Side-chain changes in a minibinder against a Paenibacillus DUF551 protein

The target is a DUF551 domain-containing protein from Paenibacillus.

Target sequence: MNWVNIRDIYPDRWVLVEALAAHSNNHIRTIEEMSIVSEYDNPKNAWASYKKLHLSEPTRELYVFYTGNEFIEVIEQPFTGIRGLQ

Starting binder sequence: NLFKEAEKIRKEMKEGKFEKASPGTLNIVREFIKPLEKFSEEEYKEKEKLAKEYIEVIEEIKEEQ

A model of the two together, with the target as the first chain:
């Protein structure tokens, strides 16, 4: 599914998604295709679900988005172990 | 006000308070900051519970790093 389709199905919801097709350019990751894992009406349950899956299945590319937003993007910052530089 | 709370959290991100966070976790923090930046003082009074919930989850994420 693309983001437009998800917004139509899940209006005004927090969605936990898995990226199926994505690409990165200039530290921005664009998610072209994704699957719905779950949806919520509150941030606490969205975080709890993400945390559980991220800890148990760390190789899955999971994100949380709000479907009220017309556009989505993920900002990638390098993890270097150097505090506060980026 | 909520805009200052959002500025505080963005500053903490730059200070490395979330340095161990995965890209997905950082994405969640950024997504939860957005409503705080959009709420006016009048909307805050009506949405105080929801605003506190966003802040509480962000603080939980920070403490778990």
């Amino acid at each position: 599914m693309n983001w437009v389709n998800i917004r139509d199905i899940y209006p005004d919801r927090w969605v936990l998604v898995e990226a199926l097709a994505a690409h990165s350019n200039n530290h921005i990751r664009t998610i072209e295709e994704m699957s719905i894992v779950s949806e919520y009406d509150n941030p606490k349950n969205a975080w709890a679900s993400y945390k559980k899956l991220h800890l148990s299945e760390p190789t899955r590319e999971l994100y949380v988005f709000y479907t009220g937003n017309e556009f989505i993007e993920v900002i990638e910052q390098p993890f270097t172990g150097i505090r506060g530089l980026q | 006000n909520l805009f200052k709370e959002a500025e505080k959290i963005r500053k903490e991100m730059k200070e490395g308070k979330f340095e161990k966070a995965s890209p997905g976790t950082l994405n969640i923090v950024r997504e939860f900051i957005k409503p705080l930046e959009k709420f006016s003082e009048e909307e805050y009074k009506e949405k105080e519970k929801l605003a506190k919930e966003y802040i509480e989850v962000i603080e939980e994420i920070k403490e778990e790093q």

All structures and binding outcomes described here are computed predictions, and none has been measured.

1. The first candidate carries S22W+F32L. The binder's loop residue S22 hydrogen-bonds to target Y50, while F32 in helix 2 rests against target W14, P43 and W47. The model predicts greatly impaired binding, so the starting sequence remains the working design. No reliable bound arrangement emerges. Tryptophan may crowd the loop and leucine may underfill the aromatic site, but the two effects cannot be separated.

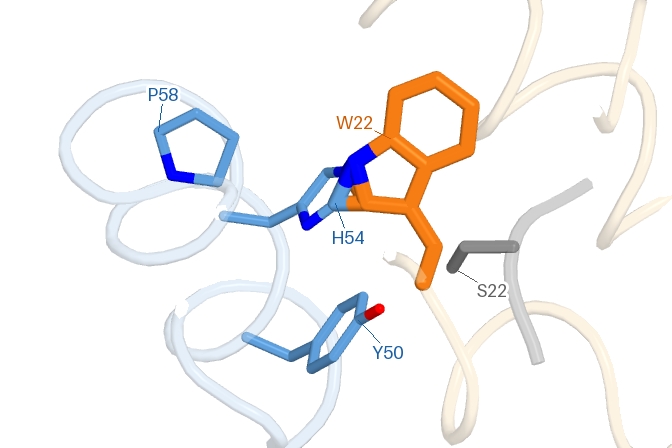
S22W beside target Y50, H54 and P58, with the old side chain in gray, the new one in orange and target residues in blue. Dashes in these pictures mark polar contacts in a single prediction; some don't hold up in repeat predictions, and the text doesn't count them.

2. E31N replaces a helix 2 glutamate that contacts target W14 and F65 and hydrogen-bonds to N69. In predicted binding, the candidate is superior to the working design and takes its place. N31 only grazes target V64 and F65, but binder R30 gains a hydrogen bond to the target's I75 backbone, and binder L50 meets target W14 and P43. The shorter, neutral side chain may let its neighbours settle closer.

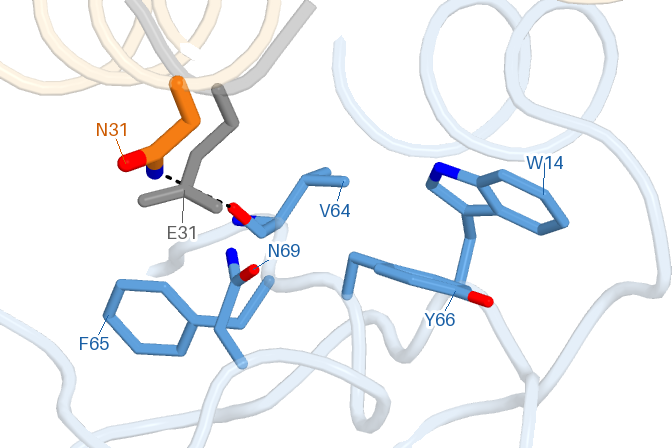
E31N with target W14, V64, F65, Y66 and N69.

3. E59K reverses the charge of a helix 3 residue that has no persistent contact with the target. Once it is introduced, the modelled interaction strengthens, and the change is carried forward with E31N. K59 also stays off the target, and binder S22 loses its packing against target H54. The contacts do not explain the gain, though altered charge balance on this glutamate-rich helix could contribute.

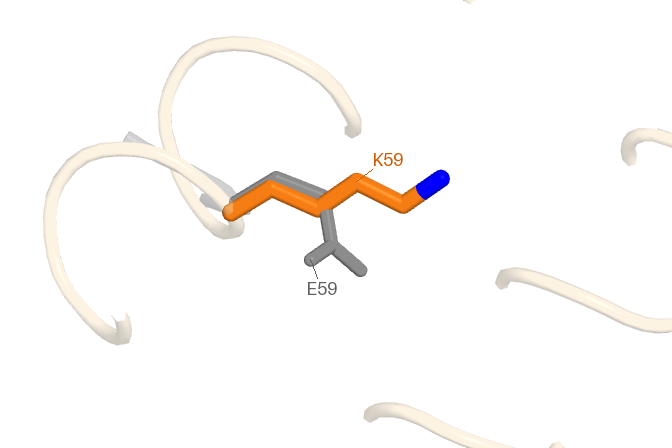
E59K, with no target residue near enough to draw.

4. N31E+P35L alters helix 2, where N31 now hydrogen-bonds to the backbone of target V64 and P35 has no regular partner on the target. The main finding is that the pair sharply weakens the predicted interaction, and it is not kept. The binder cannot be placed with confidence, so there are no contacts to show which change is responsible.

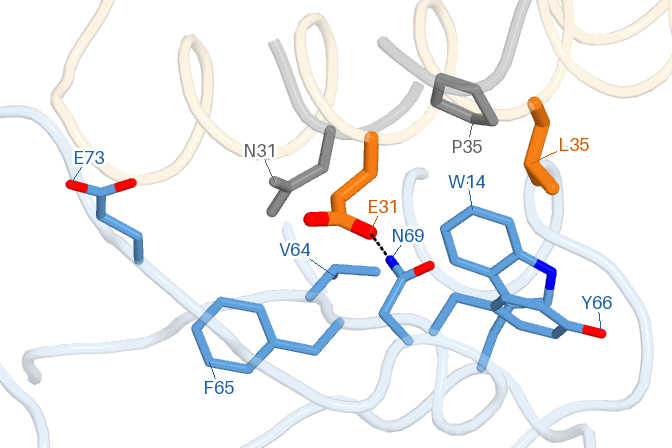
N31E+P35L with target W14, V64, F65, Y66, N69 and E73.

5. N31E alone removes the asparagine that bonds to the target's V64 backbone. The computed outcome against the working design is a loss, and N31 stays. E31 contacts target F65 and hydrogen-bonds to N69, while binder E60 loses its hydrogen bond to target W47. The backbone bond appears to serve this design better, although the loss is smaller than it is with P35L added.

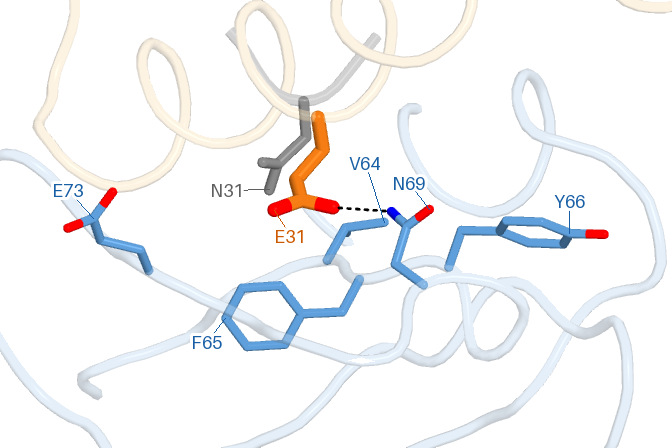
N31E with target V64, F65, Y66, N69 and E73.

6. P35L alone replaces the helix 2 proline, which does not consistently touch the target. The model indicates essentially unaltered binding, and the change is not adopted. L35 reaches target Y66, binder N27 meets target V74, and binder K38 hydrogen-bonds to target N69. These additions may be offset by the loss of the bond between binder S22 and target Y50.

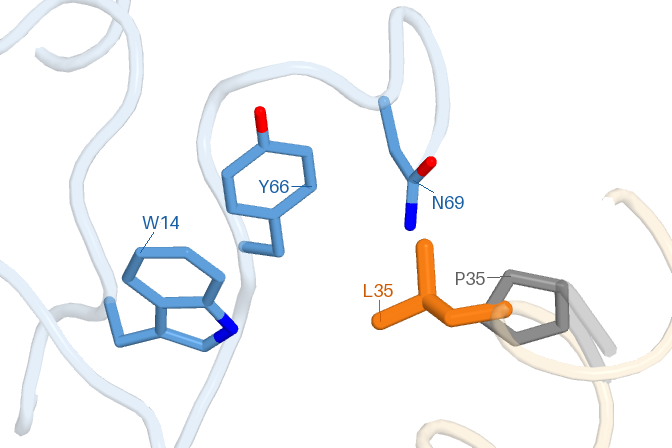
P35L with target W14, Y66 and N69.

7. A21V+N31E changes a loop alanine without lasting target contacts, together with the asparagine bonded to the target's V64 backbone. In predicted binding, the candidate is far inferior to the working design and is dropped. V21 stays off the target, while E31 contacts target W14 and F65 and bonds to N69. Binder R30 gains a hydrogen bond to the target's Q77 backbone, but S22 loses its bond to target Y50. Since N31E alone costs less, valine seems to add to the penalty, perhaps by disturbing the loop.

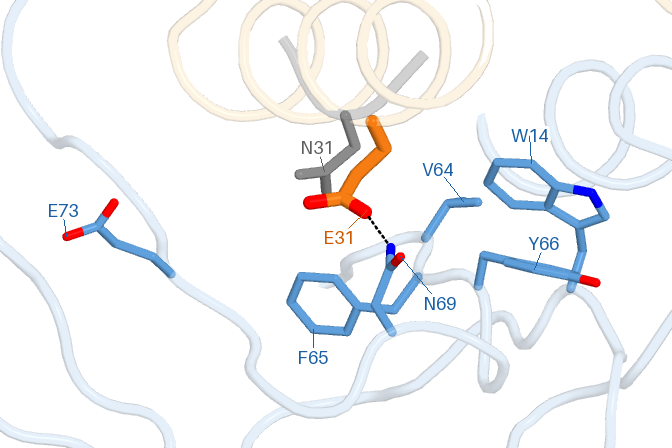
N31E with target W14, V64, F65, Y66, N69 and E73.

8. A21V+E46K changes a loop position and a helix 3 position, neither of which regularly touches the target. With both introduced, the predicted interaction weakens greatly, and neither is retained. The new side chains do not engage the target either. Binder N27 trades target Y63 for V74, and binder N31 and V57 gain contacts with target F65 and P43, respectively. However, S22 and the T25 backbone both lose their hydrogen bonds to target Y50, which may loosen this end of the binder.

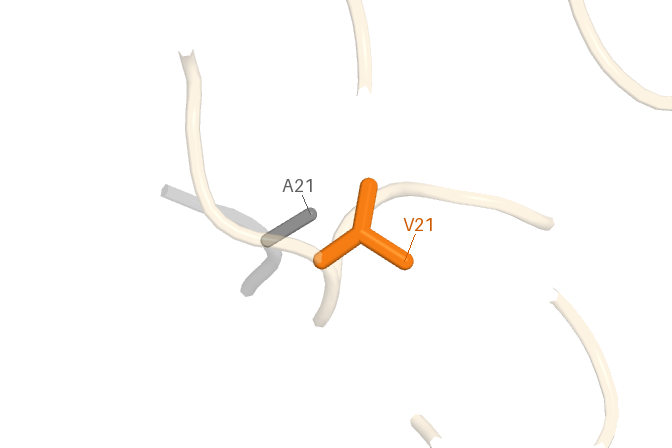
A21V, with no target residue within drawing range.

9. A21V alone enlarges the non-contacting alanine next to binder S22. The finding is that it leaves the modelled interaction about where it was, and A21 stays. V21 finds no partner, binder N27 again moves from target Y63 to V74, and S22 loses its bond to target Y50. That bond thus appears dispensable here, and A21V by itself does not account for the losses in candidates 7 and 8.

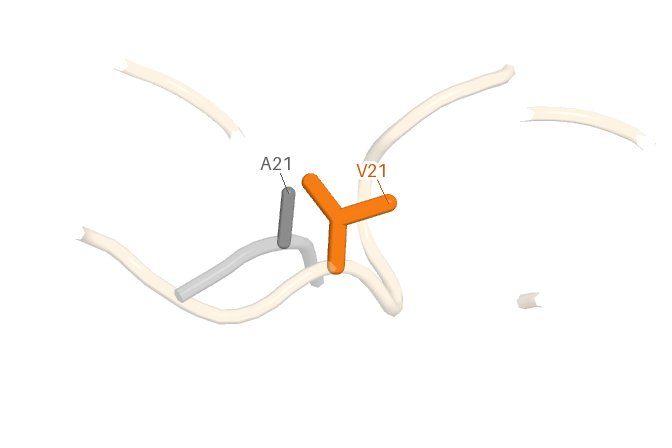
A21V, with no target residue close enough to show.

10. E53R+Y54Q changes adjacent helix 3 residues. E53 lies against target P43 and K44, while Y54 contacts target W14 and P43 and hydrogen-bonds to W14. Relative to the working design, the predicted outcome is a large loss, and the pair is discarded. The binder shifts, with R53 touching only P43 and Q54 only W14. Binder N27 leaves target Y63 for V74 and the I75 backbone, and both S22 and T25 lose their bonds to target Y50. Removing an aromatic ring and placing a positive charge near target K44 are both plausible causes.

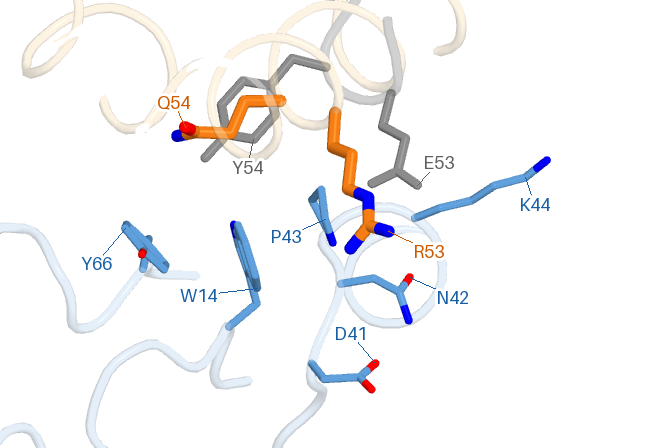
E53R+Y54Q with target W14, D41, N42, P43, K44 and Y66.

11. N31V puts a branched, nonpolar residue in place of the asparagine bonded to the target's V64 backbone. The model predicts severely impaired binding, so N31 is retained. V31 only brushes target N69 and the binder moves, separating its F32 from target V64 and breaking the salt bridge from its E56 to target K44. Unlike asparagine and glutamate, valine has no hydrogen-bonding side chain, which probably matters here.

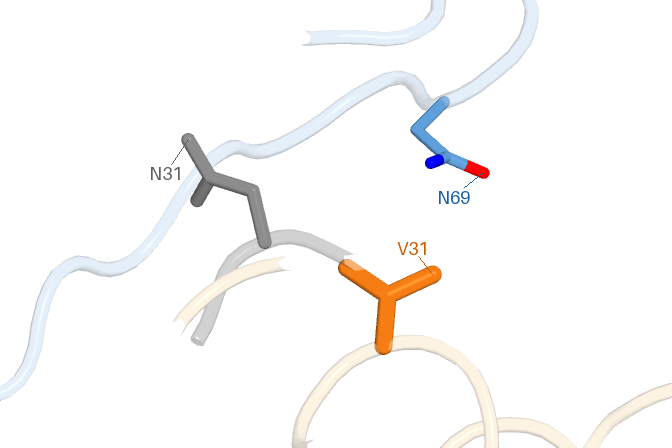
N31V near target N69, with the earlier binder superimposed on the new pose.

12. S22L replaces the loop serine, which in the working design hydrogen-bonds to target Y50 and H54. In expected binding, this makes the candidate far inferior, and it is set aside. No dependable complex is predicted. Leucine lacks the hydroxyl and adds bulk, either of which could disrupt a close polar contact.

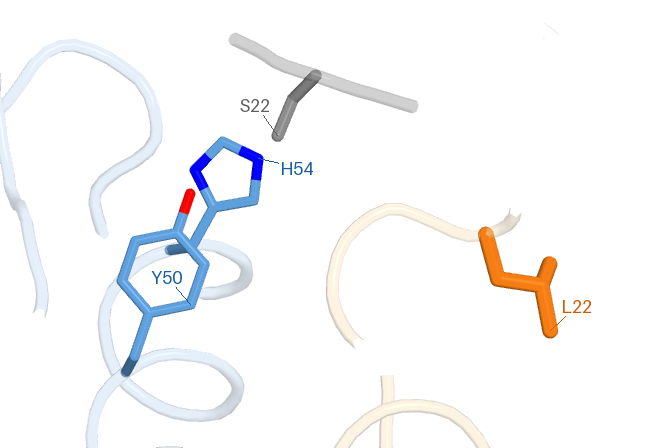
S22L superimposed on the earlier design's pose, with target Y50 and H54.

13. N31E+I33F replaces the asparagine bonded to the target's V64 backbone and a helix 2 isoleucine with no sustained target contact. Once the pair is introduced, the modelled interaction strengthens, and this candidate becomes the working design. E31 again contacts target F65 and bonds to N69. F33 does not itself engage the target, but binder M13, F18 and L26 now gather against target F79. Because N31E alone is a loss in candidate 5, the gain points to I33F, which may reshape the binder's core so that these nonpolar residues can receive F79.

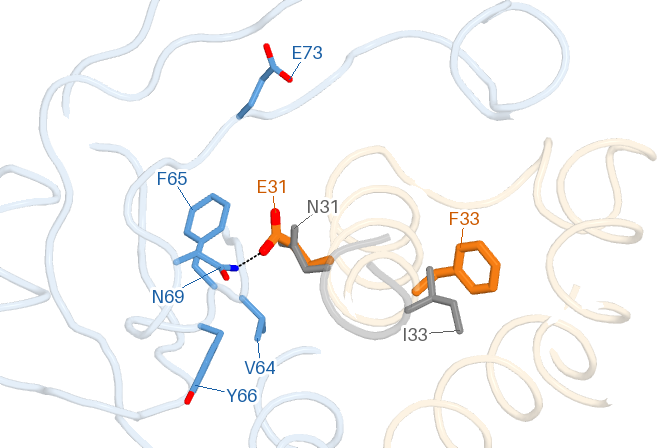
N31E+I33F with target V64, F65, Y66, N69 and E73.

14. E60L removes a helix 3 glutamate that hydrogen-bonds to target W47 and forms a salt bridge with K51. The key result is a much weaker predicted interaction, and E60 stays. L60 makes only glancing contact with target K44 and W47. Binder E64 picks up a bond to W47 and V57 meets target P43, but the bonds from S22 and T25 to target Y50 disappear, as does that from S22 to H54. Leucine can replace neither polar interaction, and the effect seems to spread across the interface.

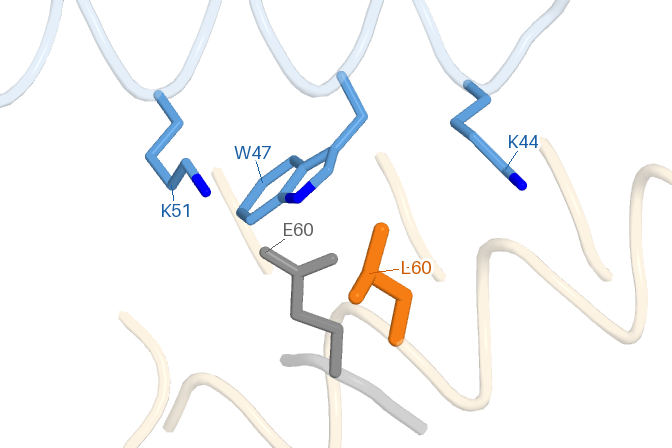
E60L with target K44, W47 and K51.

15. F32W enlarges the helix 2 ring that now sits against target W14, P43 and V64. Compared with the working design, the computed outcome is a loss, and F32 is kept. W32 preserves those contacts and adds target W47. However, binder S22 and E31 lose their bonds to target H54 and N69, respectively, and binder N27 leaves target Y63. The larger ring may push the surrounding interface out of alignment.

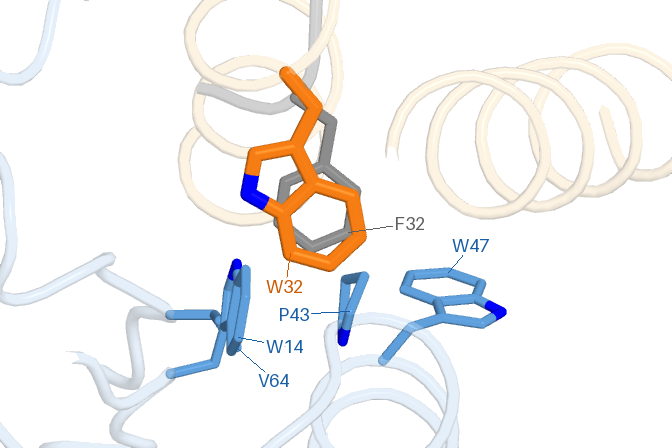
F32W with target W14, P43, W47 and V64.

16. S22A+E64D removes the loop hydroxyl bonded to target Y50 and H54 and shortens a helix 3 glutamate that forms a salt bridge with target K51. The model predicts greatly impaired binding, and the pair is not adopted. No trustworthy placement results. Alanine cannot make serine's side-chain bonds and aspartate may fall short of K51, but neither change is tested alone.

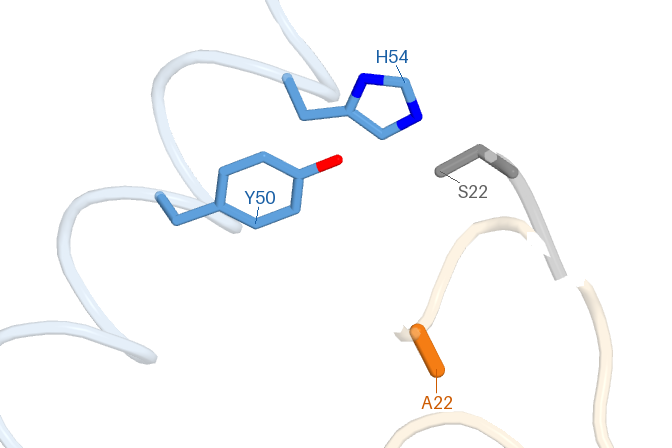
S22A overlaid on the earlier design's pose, with target Y50 and H54.

17. E31L replaces the helix 2 glutamate that touches target F65 and hydrogen-bonds to N69. In predicted binding, the candidate falls far below the working design and is dropped. Its position on the target is too uncertain to assign contacts. Together with N31V, this suggests that position 31 needs a polar group.

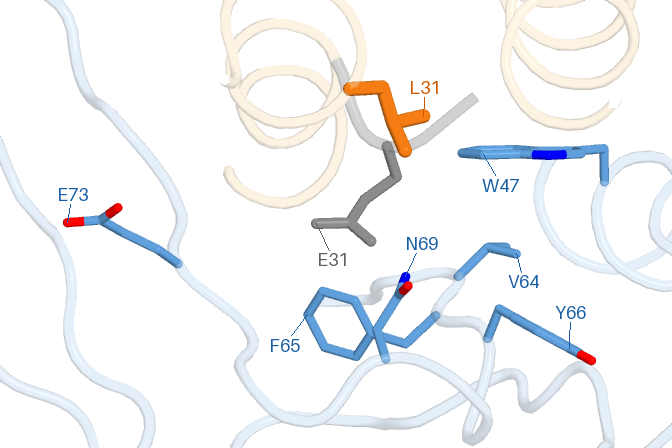
E31L with target W47, V64, F65, Y66, N69 and E73.

18. S22Y exchanges the loop serine bonded to target Y50 and H54 for an aromatic residue that also bears a hydroxyl. Once it is introduced, the predicted interaction weakens sharply, and S22 stays. The model yields no reliable complex. A hydroxyl alone seems insufficient, probably because tyrosine is too bulky and holds it too far from the backbone.

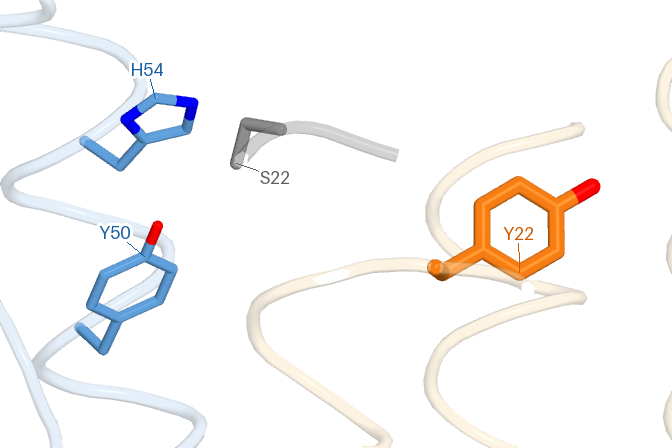
S22Y overlaid on the earlier design's pose, with target Y50 and H54.

The best design overall is candidate 13, which has a confidently modelled interface and is predicted to bind far better than the start. Position 31 has returned to glutamate, so the net change is I33F+E59K.

Final binder sequence: NLFKEAEKIRKEMKEGKFEKASPGTLNIVREFFKPLEKFSEEEYKEKEKLAKEYIEVIKEIKEEQ

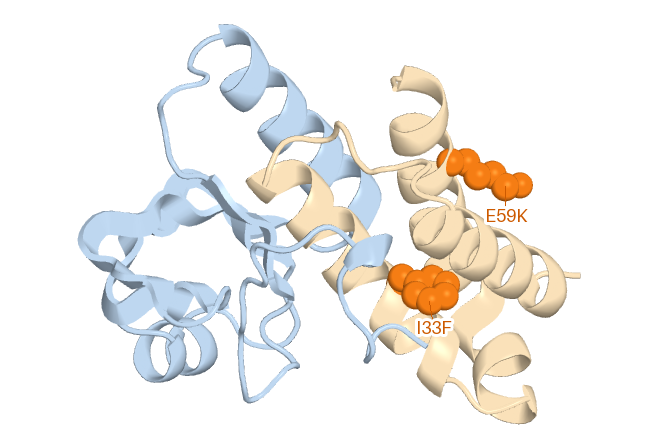
The final complex, with the target in pale blue, the binder in pale orange and the I33F and E59K side chains as orange spheres.

The predictions favor a binder that covers the target's W14, P43, W47 and V64 surface with nonpolar and aromatic side chains, here I28, F32, L50, Y54, V57 and I61. Phenylalanine suits position 32 better than tryptophan. A second binder patch, formed by M13, F18, L26, V29 and R30, receives target F79. Phenylalanine at 33 appears to support this patch indirectly, and lysine at 59 likewise helps without a lasting target contact.

Around these patches, the predictions favor well-placed polar groups. Binder position 22 prefers a small serine facing target Y50 and H54, supported by the T25 backbone bond to Y50. Position 31 needs a hydrogen-bonding side chain: asparagine is better alongside I33, while glutamate serves in the design with F33. On helix 3, binder E56 pairs with target K44, and E60 and E64 pair with target K51. The predictions argue against bulky residues at 22, aliphatic residues at 31, leucine at 60 and the E53R+Y54Q pair. They also caution that changes which are neutral alone, such as A21V and P35L, can be costly in combination.